The starting design is a 68-residue minibinder that rests two helices against the methionine-rich PixA inclusion body protein of Xenorhabdus szentirmaii. None of the binders described here has been made or assayed; all structures and outcomes are computed.

Target sequence: MRNIDIMLAVKAEDIMKDFGKLSKDVNKPVLIHPTLLNRKYLRLLPEDDRVVCVDDELTLSIKANLGDVIRLNVRSLNHETTYSPALVKMEPMNLLKDNLVSMVSLPSVENVMRPVATVDMRNTVDIDINTIKDYHWKVSVNELPSIDRINTMYYRSTIAIYRDKLLMGYIAVETGLILENDVVL

Starting binder: PDQEDLDFLAREFDKAADLILNRGLLTERNYRRASLAFYTYEYLAGPDNVAREMRRAYERVEDAARRS

Folding the sequences together gives this model.
């Protein structure tokens, strides 16, 4: 059992600049074309050689074992602190062909405690470590595909964009997930 | 709105619409691609700034989807 970590780095300021008026209804987020997202507004940061983006539409191929846990979080991409993105919903898209046998668990939230460094800027950098509450979304690998079949599981991920504590609205990202057997166990 | 983004979305829409309307490939994937490209284009450009031929092509895509 292993953790496979994926980060969506979000250029929230650029989204707000270009799209401006986002929906504030979490059930009707602004859908953005995945290739445009991939090109301009998102960076998918797989730090793991087991994770490969296989197209320009945010389709991921993941080399996994049974019981592996795929964990997803969202971070702002740049130093700008004006906007904070947050992944608030991750749901499988109801495509009949993709739900014959669930290969992964339903997406769920896991709360974590994260140590972070802060500084006191009194002429020298003085580091203090504080622990904050954080979270990620996760799915567990319950089944692996047969060699002869490629089955893409699709998800709609809803991202809230906040300016400080003010909700600016919601966007949606549609992503694909392909599981592959990790041949080097 | 960035004109390069609009041009890209128009090309993506034209590709997906061509598959549906001219090649008979009305799949869930092709419909979603056409719909997402059109929706994003309209959102960025504004409804009044969508070219008439693009809007007509999307109406034909919607008509094809209703018939299936």
């Amino acid at each position: 059992m292993r953790n496979i970590d994926i980060m969506l780095a979000v250029k929230a300021e650029d989204i707000m600049k270009d799209f401006g008026k986002l929906s504030k209804d979490v059930n009707k987020p602004v859908l953005i074309h995945p290739t445009l997202l991939n090109r301009k507004y998102l960076r998918l940061l797989p730090e793991d050689d087991r994770v490969v983006c296989v197209d320009d539409e945010l389709t991921l191929s993941i080399k996994a074992n049974l019981g592996d846990v795929i964990r997803l979080n969202v971070r702002s991409l740049n130093h700008e602190t004006t906007y904070s993105p947050a992944l608030v919903k991750m749901e499988p898209m109801n495509l009949l062909k993709d739900n014959l046998v669930s290969m992964v668990s339903l997406p769920s939230v896991e709360n974590v405690m994260r140590p972070v460094a802060t500084v006191d800027m009194r002429n020298t950098v003085d580091i203090d470590i504080n622990t904050i509450k954080d979270y990620h979304w996760k799915v567990s690998v319950n089944e692996l595909p047969s060699i002869d079949r490629i089955n893409t599981m699709y998800y709609r991920s809803t991202i809230a964009i906040y300016r400080d504590k003010l909700l600016m609205g919601y966007i949606a990202v549609e992503t694909g997930l392909i599981l592959e057997n990790d041949v080097v166990l | 709105p960035d004109q390069e983004d609009l041009d890209f979305l128009a090309r993506e829409f034209d590709k997906a619409a061509d598959l549906i309307l001219n090649r008979g490939l009305l799949t869930e994937r092709n419909y979603r691609r056409a719909s997402l490209a059109f929706y994003t284009y309209e959102y960025l450009a504004g409804p009044d700034n969508v070219a008439r031929e693009m809007r007509r092509a999307y109406e034909r895509v919607e008509d094809a989807a209703r018939r299936s």

The binder's first helix lies against target H33, T35 and L36 and pairs with the charges of R39 and K40. Its second helix runs from target M93 and L95, past the acidic E57 and E174, to L31, V30 and F19. Each candidate is built on and compared with the incumbent, the best design so far.

The first candidate carries A37Y, at a second-helix alanine that only grazes target H33. Note on A37Y: predicted binding goes down sharply. No reliable bound arrangement emerges, perhaps because the position has no room for a ring.

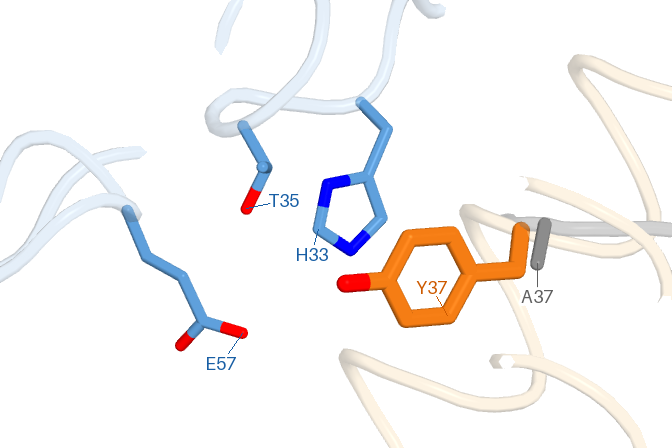
A37Y beside target H33, T35 and E57, with the old side chain gray, the new one orange and target residues blue. Only one of the repeated predictions is pictured each time, with dashes for its possible hydrogen bonds; the text counts only contacts that most of the models share.

E12S/R29Y replaces a first-helix glutamate near the like charge of target E57 and a second-helix arginine salt-bridged to it. The pair may render the binder about as potent as the incumbent in predicted binding. S12 brushes target H33, while Y29 hydrogen-bonds to target E57 and leans on Y154. Relieved repulsion and new contacts may offset the lost bridge. The incumbent stays.

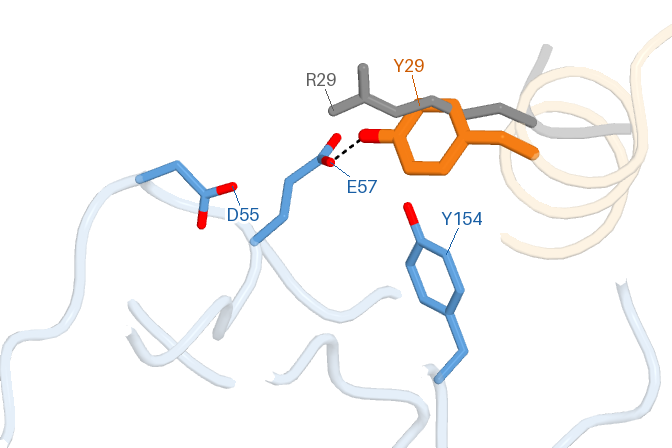
R29Y with target D55, E57 and Y154.

In D5Q/L44F, the first-helix aspartate being replaced bridges to target R39 and K40, touches L36 and lies near D18; the second-helix leucine rests on target F19. If the binder takes on both, its modelled engagement will likely be impaired. Its placement becomes uncertain, and the two effects cannot be separated.

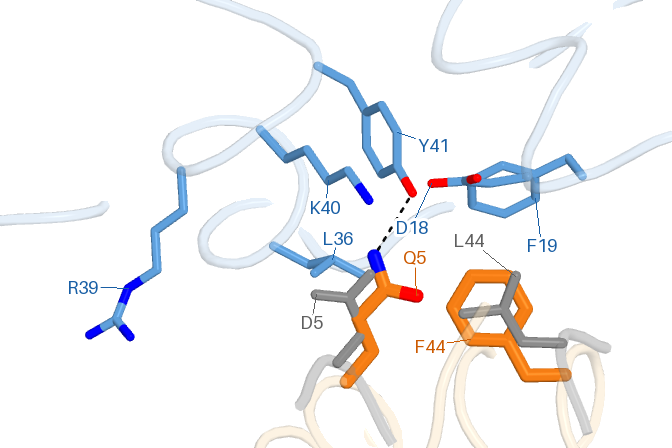
D5Q/L44F with target D18, F19, L36, R39, K40 and Y41.

E4W/R32I changes a first-helix glutamate with no steady contact and a second-helix arginine that bridges to target E174, touches M93 and lies near R156. Summary for E4W/R32I: a predicted setback. The binder finds no dependable position. Losing the charge pair could contribute, as could the added tryptophan.

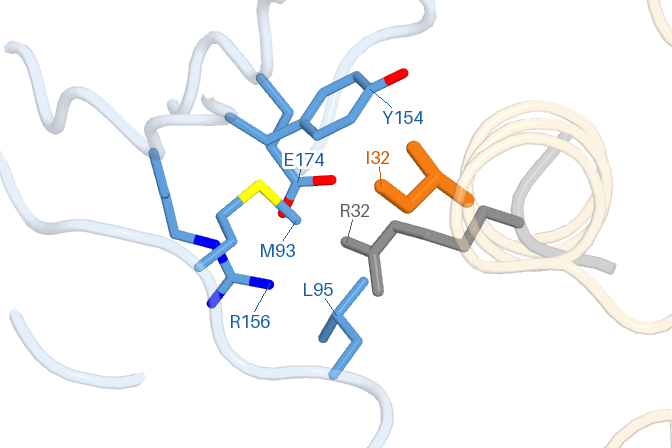
R32I with target M93, L95, Y154, R156 and E174.

D5Q/L44V again replaces the aspartate paired with target R39 and K40, and shortens the leucine on target F19. Note on D5Q/L44V: expected binding drops steeply. With no trustworthy complex to inspect, lost salt bridges and thinner packing are only possible causes.

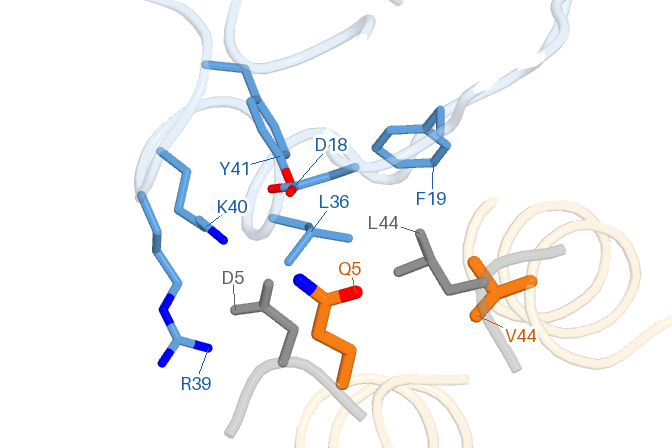
D5Q/L44V with target D18, F19, L36, R39, K40 and Y41.

L9F enlarges a first-helix leucine lying against target H33. It may render the binder, by prediction, far less potent than the incumbent. How this candidate sits is unresolved; a rigid ring may fit poorly beside the histidine.

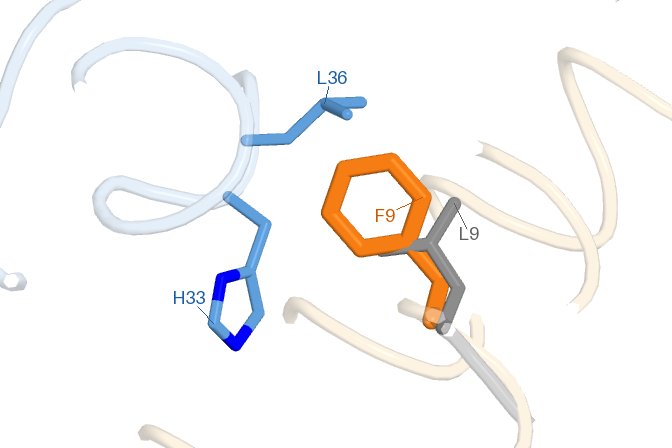
L9F, laid onto the earlier design's pose, with target H33 and L36.

E28M/Y43H alters both ends of the second helix. E28 touches target L95, while Y43 contacts target F19 and V30 and hydrogen-bonds to the K21 backbone. If the binder takes on this pair, its predicted engagement will likely be greatly enhanced. M28 nestles among target M93, N94, L95 and Y154, and nearby binder L26 and Y31 reach target L96 and L95. H43 keeps the tyrosine's packing but bonds to the target F19 backbone. Methionine plausibly suits its largely nonpolar patch better than glutamate, though neither substitution can be credited alone. Both are carried forward.

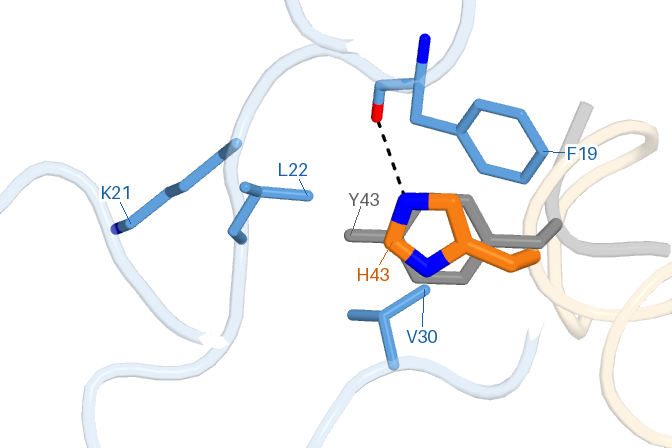
Y43H with target F19, K21, L22 and V30.

R32I now comes alone, replacing an arginine that lies on target Y154 and bridges to E174. Summary for R32I: a large predicted setback. I32 touches target M93 and Y154, but such packing apparently cannot replace a positive charge beside an acidic surface.

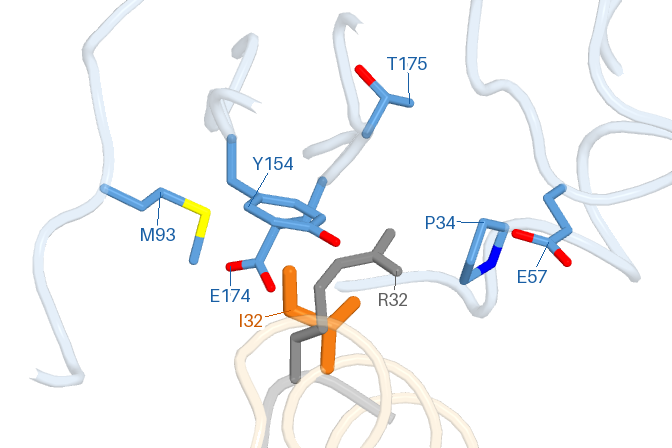
R32I with target P34, E57, M93, Y154, E174 and T175.

L9I/Y31L changes the leucine on target H33 and L36 and the second-helix tyrosine on target L95. Note on L9I/Y31L: computed binding falls a long way. I9 keeps the same partners, binder L31 meets target L96 instead, and binder F8 leaves target H33. Either the altered branching or the missing ring could be responsible.

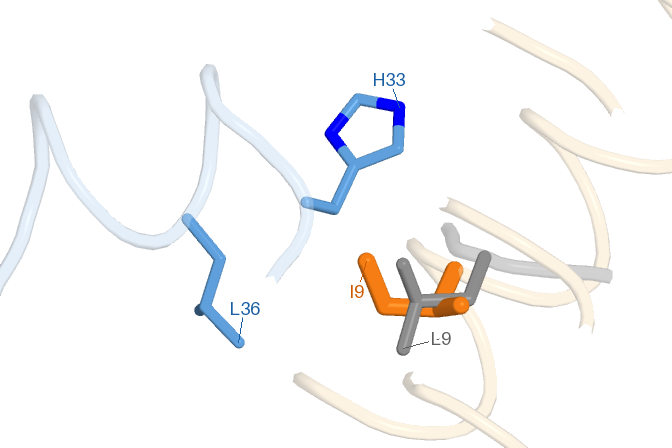
L9I with target H33 and L36.

L36T substitutes a leucine midway along the second helix that contacts target H33, P34 and E174. It may render the binder more potent than the incumbent in modelled binding. T36 lies against target L31, H33 and P34, and binder R32 gains a hydrogen bond to the target E174 backbone. A smaller side chain may let its neighbours settle more favorably. This candidate becomes the incumbent.

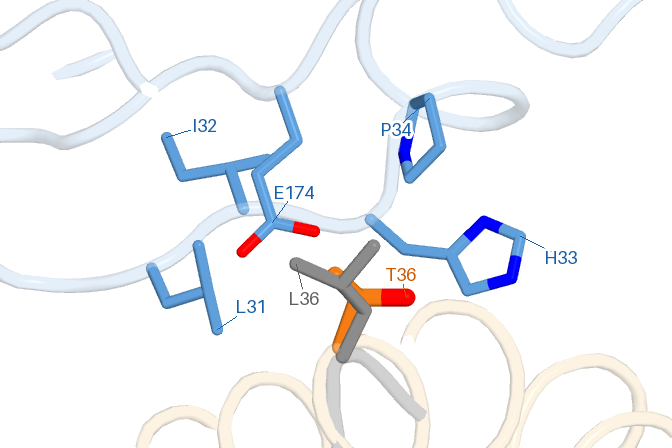
L36T with target L31, I32, H33, P34 and E174.

H43R exchanges the histidine that touches target F19 and V30 and bonds to the F19 backbone. If the binder takes on H43R, its engagement is expected to be impaired. R43 retains both packing partners but lacks the hydrogen bond, suggesting that a ring positions a polar group better here than a flexible chain does.

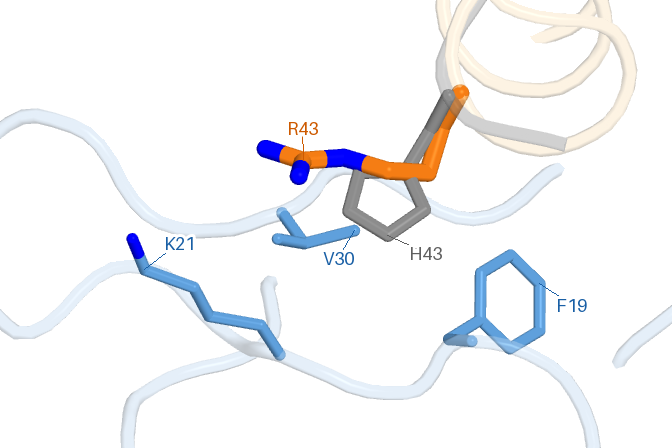
H43R with target F19, K21 and V30.

R32Y replaces an arginine that now bridges to target E57 and E174, bonds to the E174 backbone and rests on Y154. Summary for R32Y: a severe predicted setback. Y32 merely leans on target E174, and binder L26 loses target L96. Removing the charge again seems costly.

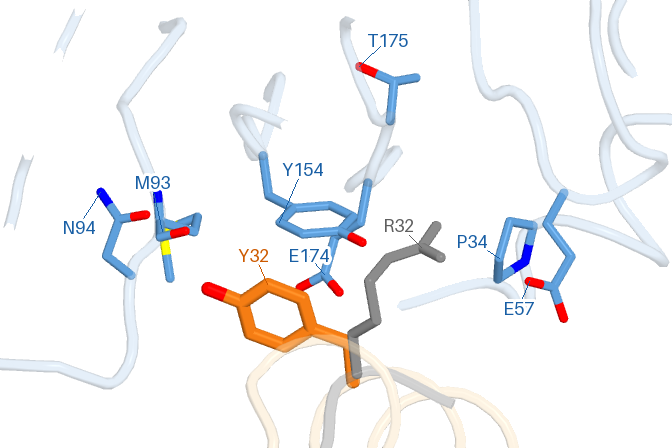
R32Y with target P34, E57, M93, N94, Y154, E174 and T175.

D5K/R32K puts lysine in place of that same arginine and of the aspartate that touches target L36 and bridges to K40. Note on D5K/R32K: predicted binding stays roughly put. K5 still touches target L36, and K32 lies along target Y154 and E174; neither forms a salt bridge. Positive charge at 32 may suffice without a fixed pairing, although the substitutions could mask each other. Neither is kept.

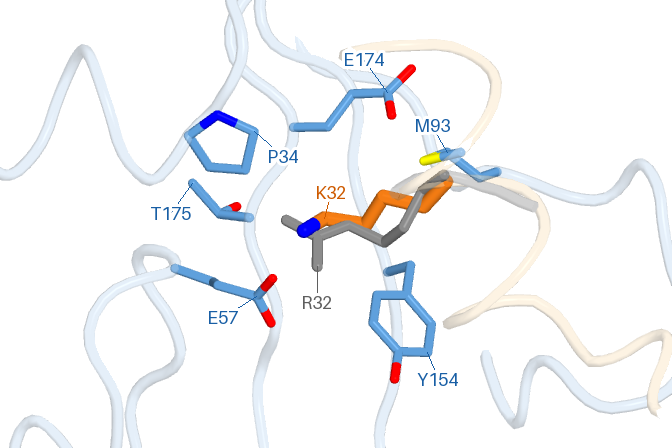
R32K with target P34, E57, M93, Y154, E174 and T175.

R33L changes a second-helix arginine that rests against target E57 and pairs with its charge. It may render the binder, as computed, more potent than the incumbent. L33 still touches target E57 and adds P34, while binder E12 trades its proximity to target E57 for contact with H33. Nonpolar packing on proline and less repulsion may outweigh the lost bridge. R33L is carried forward.

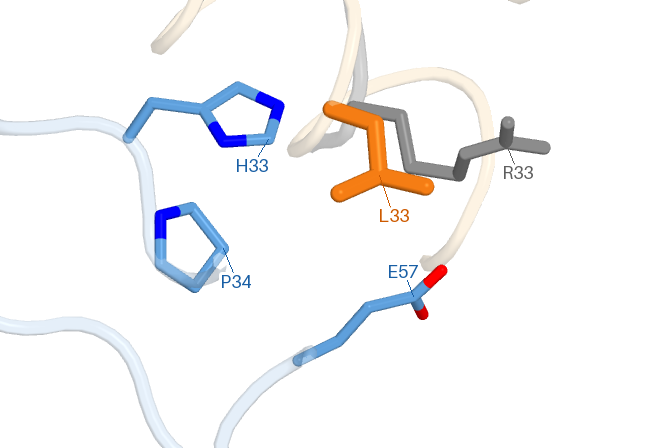
R33L with target H33, P34 and E57.

L44F returns by itself, at the leucine on target F19. If the binder takes on L44F, its predicted engagement will likely be preserved. F44 reaches target L36 as well as F19, while binder D5 loses target L36, possibly an even exchange. This hints that D5Q burdened the earlier pair, though the surrounding design has since changed. The leucine stays.

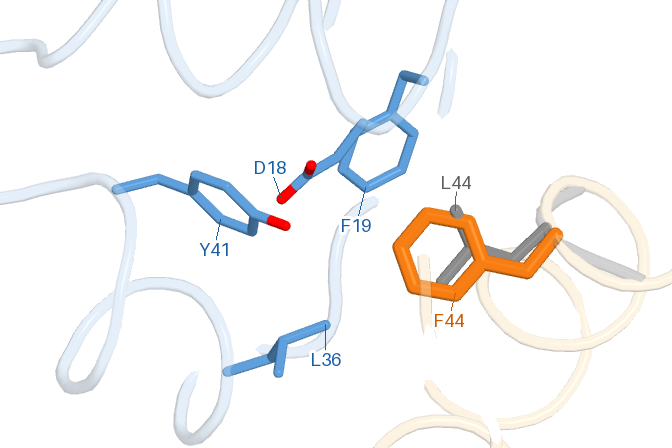
L44F with target D18, F19, L36 and Y41.

T36I replaces the threonine on target L31, H33 and P34 with a larger, nonpolar residue. Summary for T36I: a major predicted setback. I36 adds target I32 and E174 to its contacts, but binder R32 loses a hydrogen bond to the target E57 backbone, and binder L33 leaves target P34. As with leucine here, bulk seems to come at the neighbours' expense.

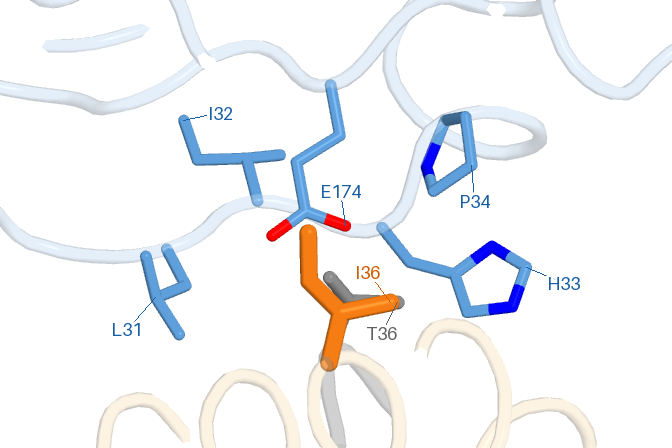
T36I with target L31, I32, H33, P34 and E174.

The best design overall carries E28M/R33L/L36T/Y43H. It has a confidently modelled interface and is predicted to bind far better than the start.

Final binder: PDQEDLDFLAREFDKAADLILNRGLLTMRNYRLASTAFYTYEHLAGPDNVAREMRRAYERVEDAARRS

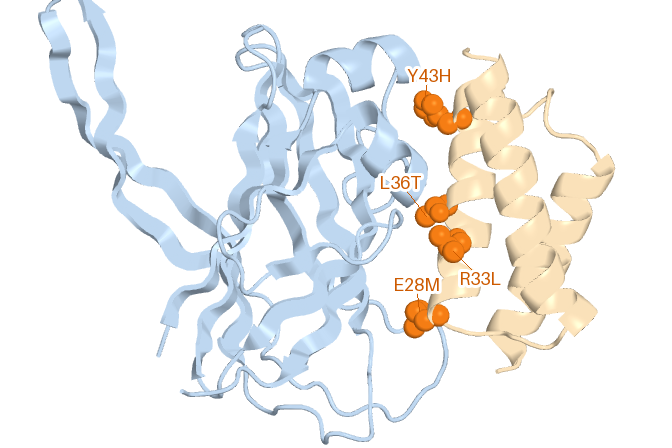
The final complex, with the target pale blue, the binder pale orange and side chains that differ from the start as orange spheres.

The predictions favor a binder whose second helix carries most of the interface. At one end, M28 covers the target patch from M93 to L96, assisted by binder L26 and Y31. At the other, H43 combines packing on target F19 and V30 with backbone hydrogen bonds; the benefit of M28 and H43 is seen only jointly. Between them, the preferred choices are a long, positive side chain at 32 near target E57 and E174, leucine at 33 against target P34, and a small threonine at 36. Binder T40, never varied, bonds to the backbone of target L31 and H33, and position 44 accepts leucine or phenylalanine.

The predictions disfavor isoleucine or tyrosine at 32, larger nonpolar residues at 36, tyrosine at 37, arginine at 43 and phenylalanine at 9. On this surface, a side chain that touches more of the target can still lower predicted binding, apparently when it unsettles the contacts around it.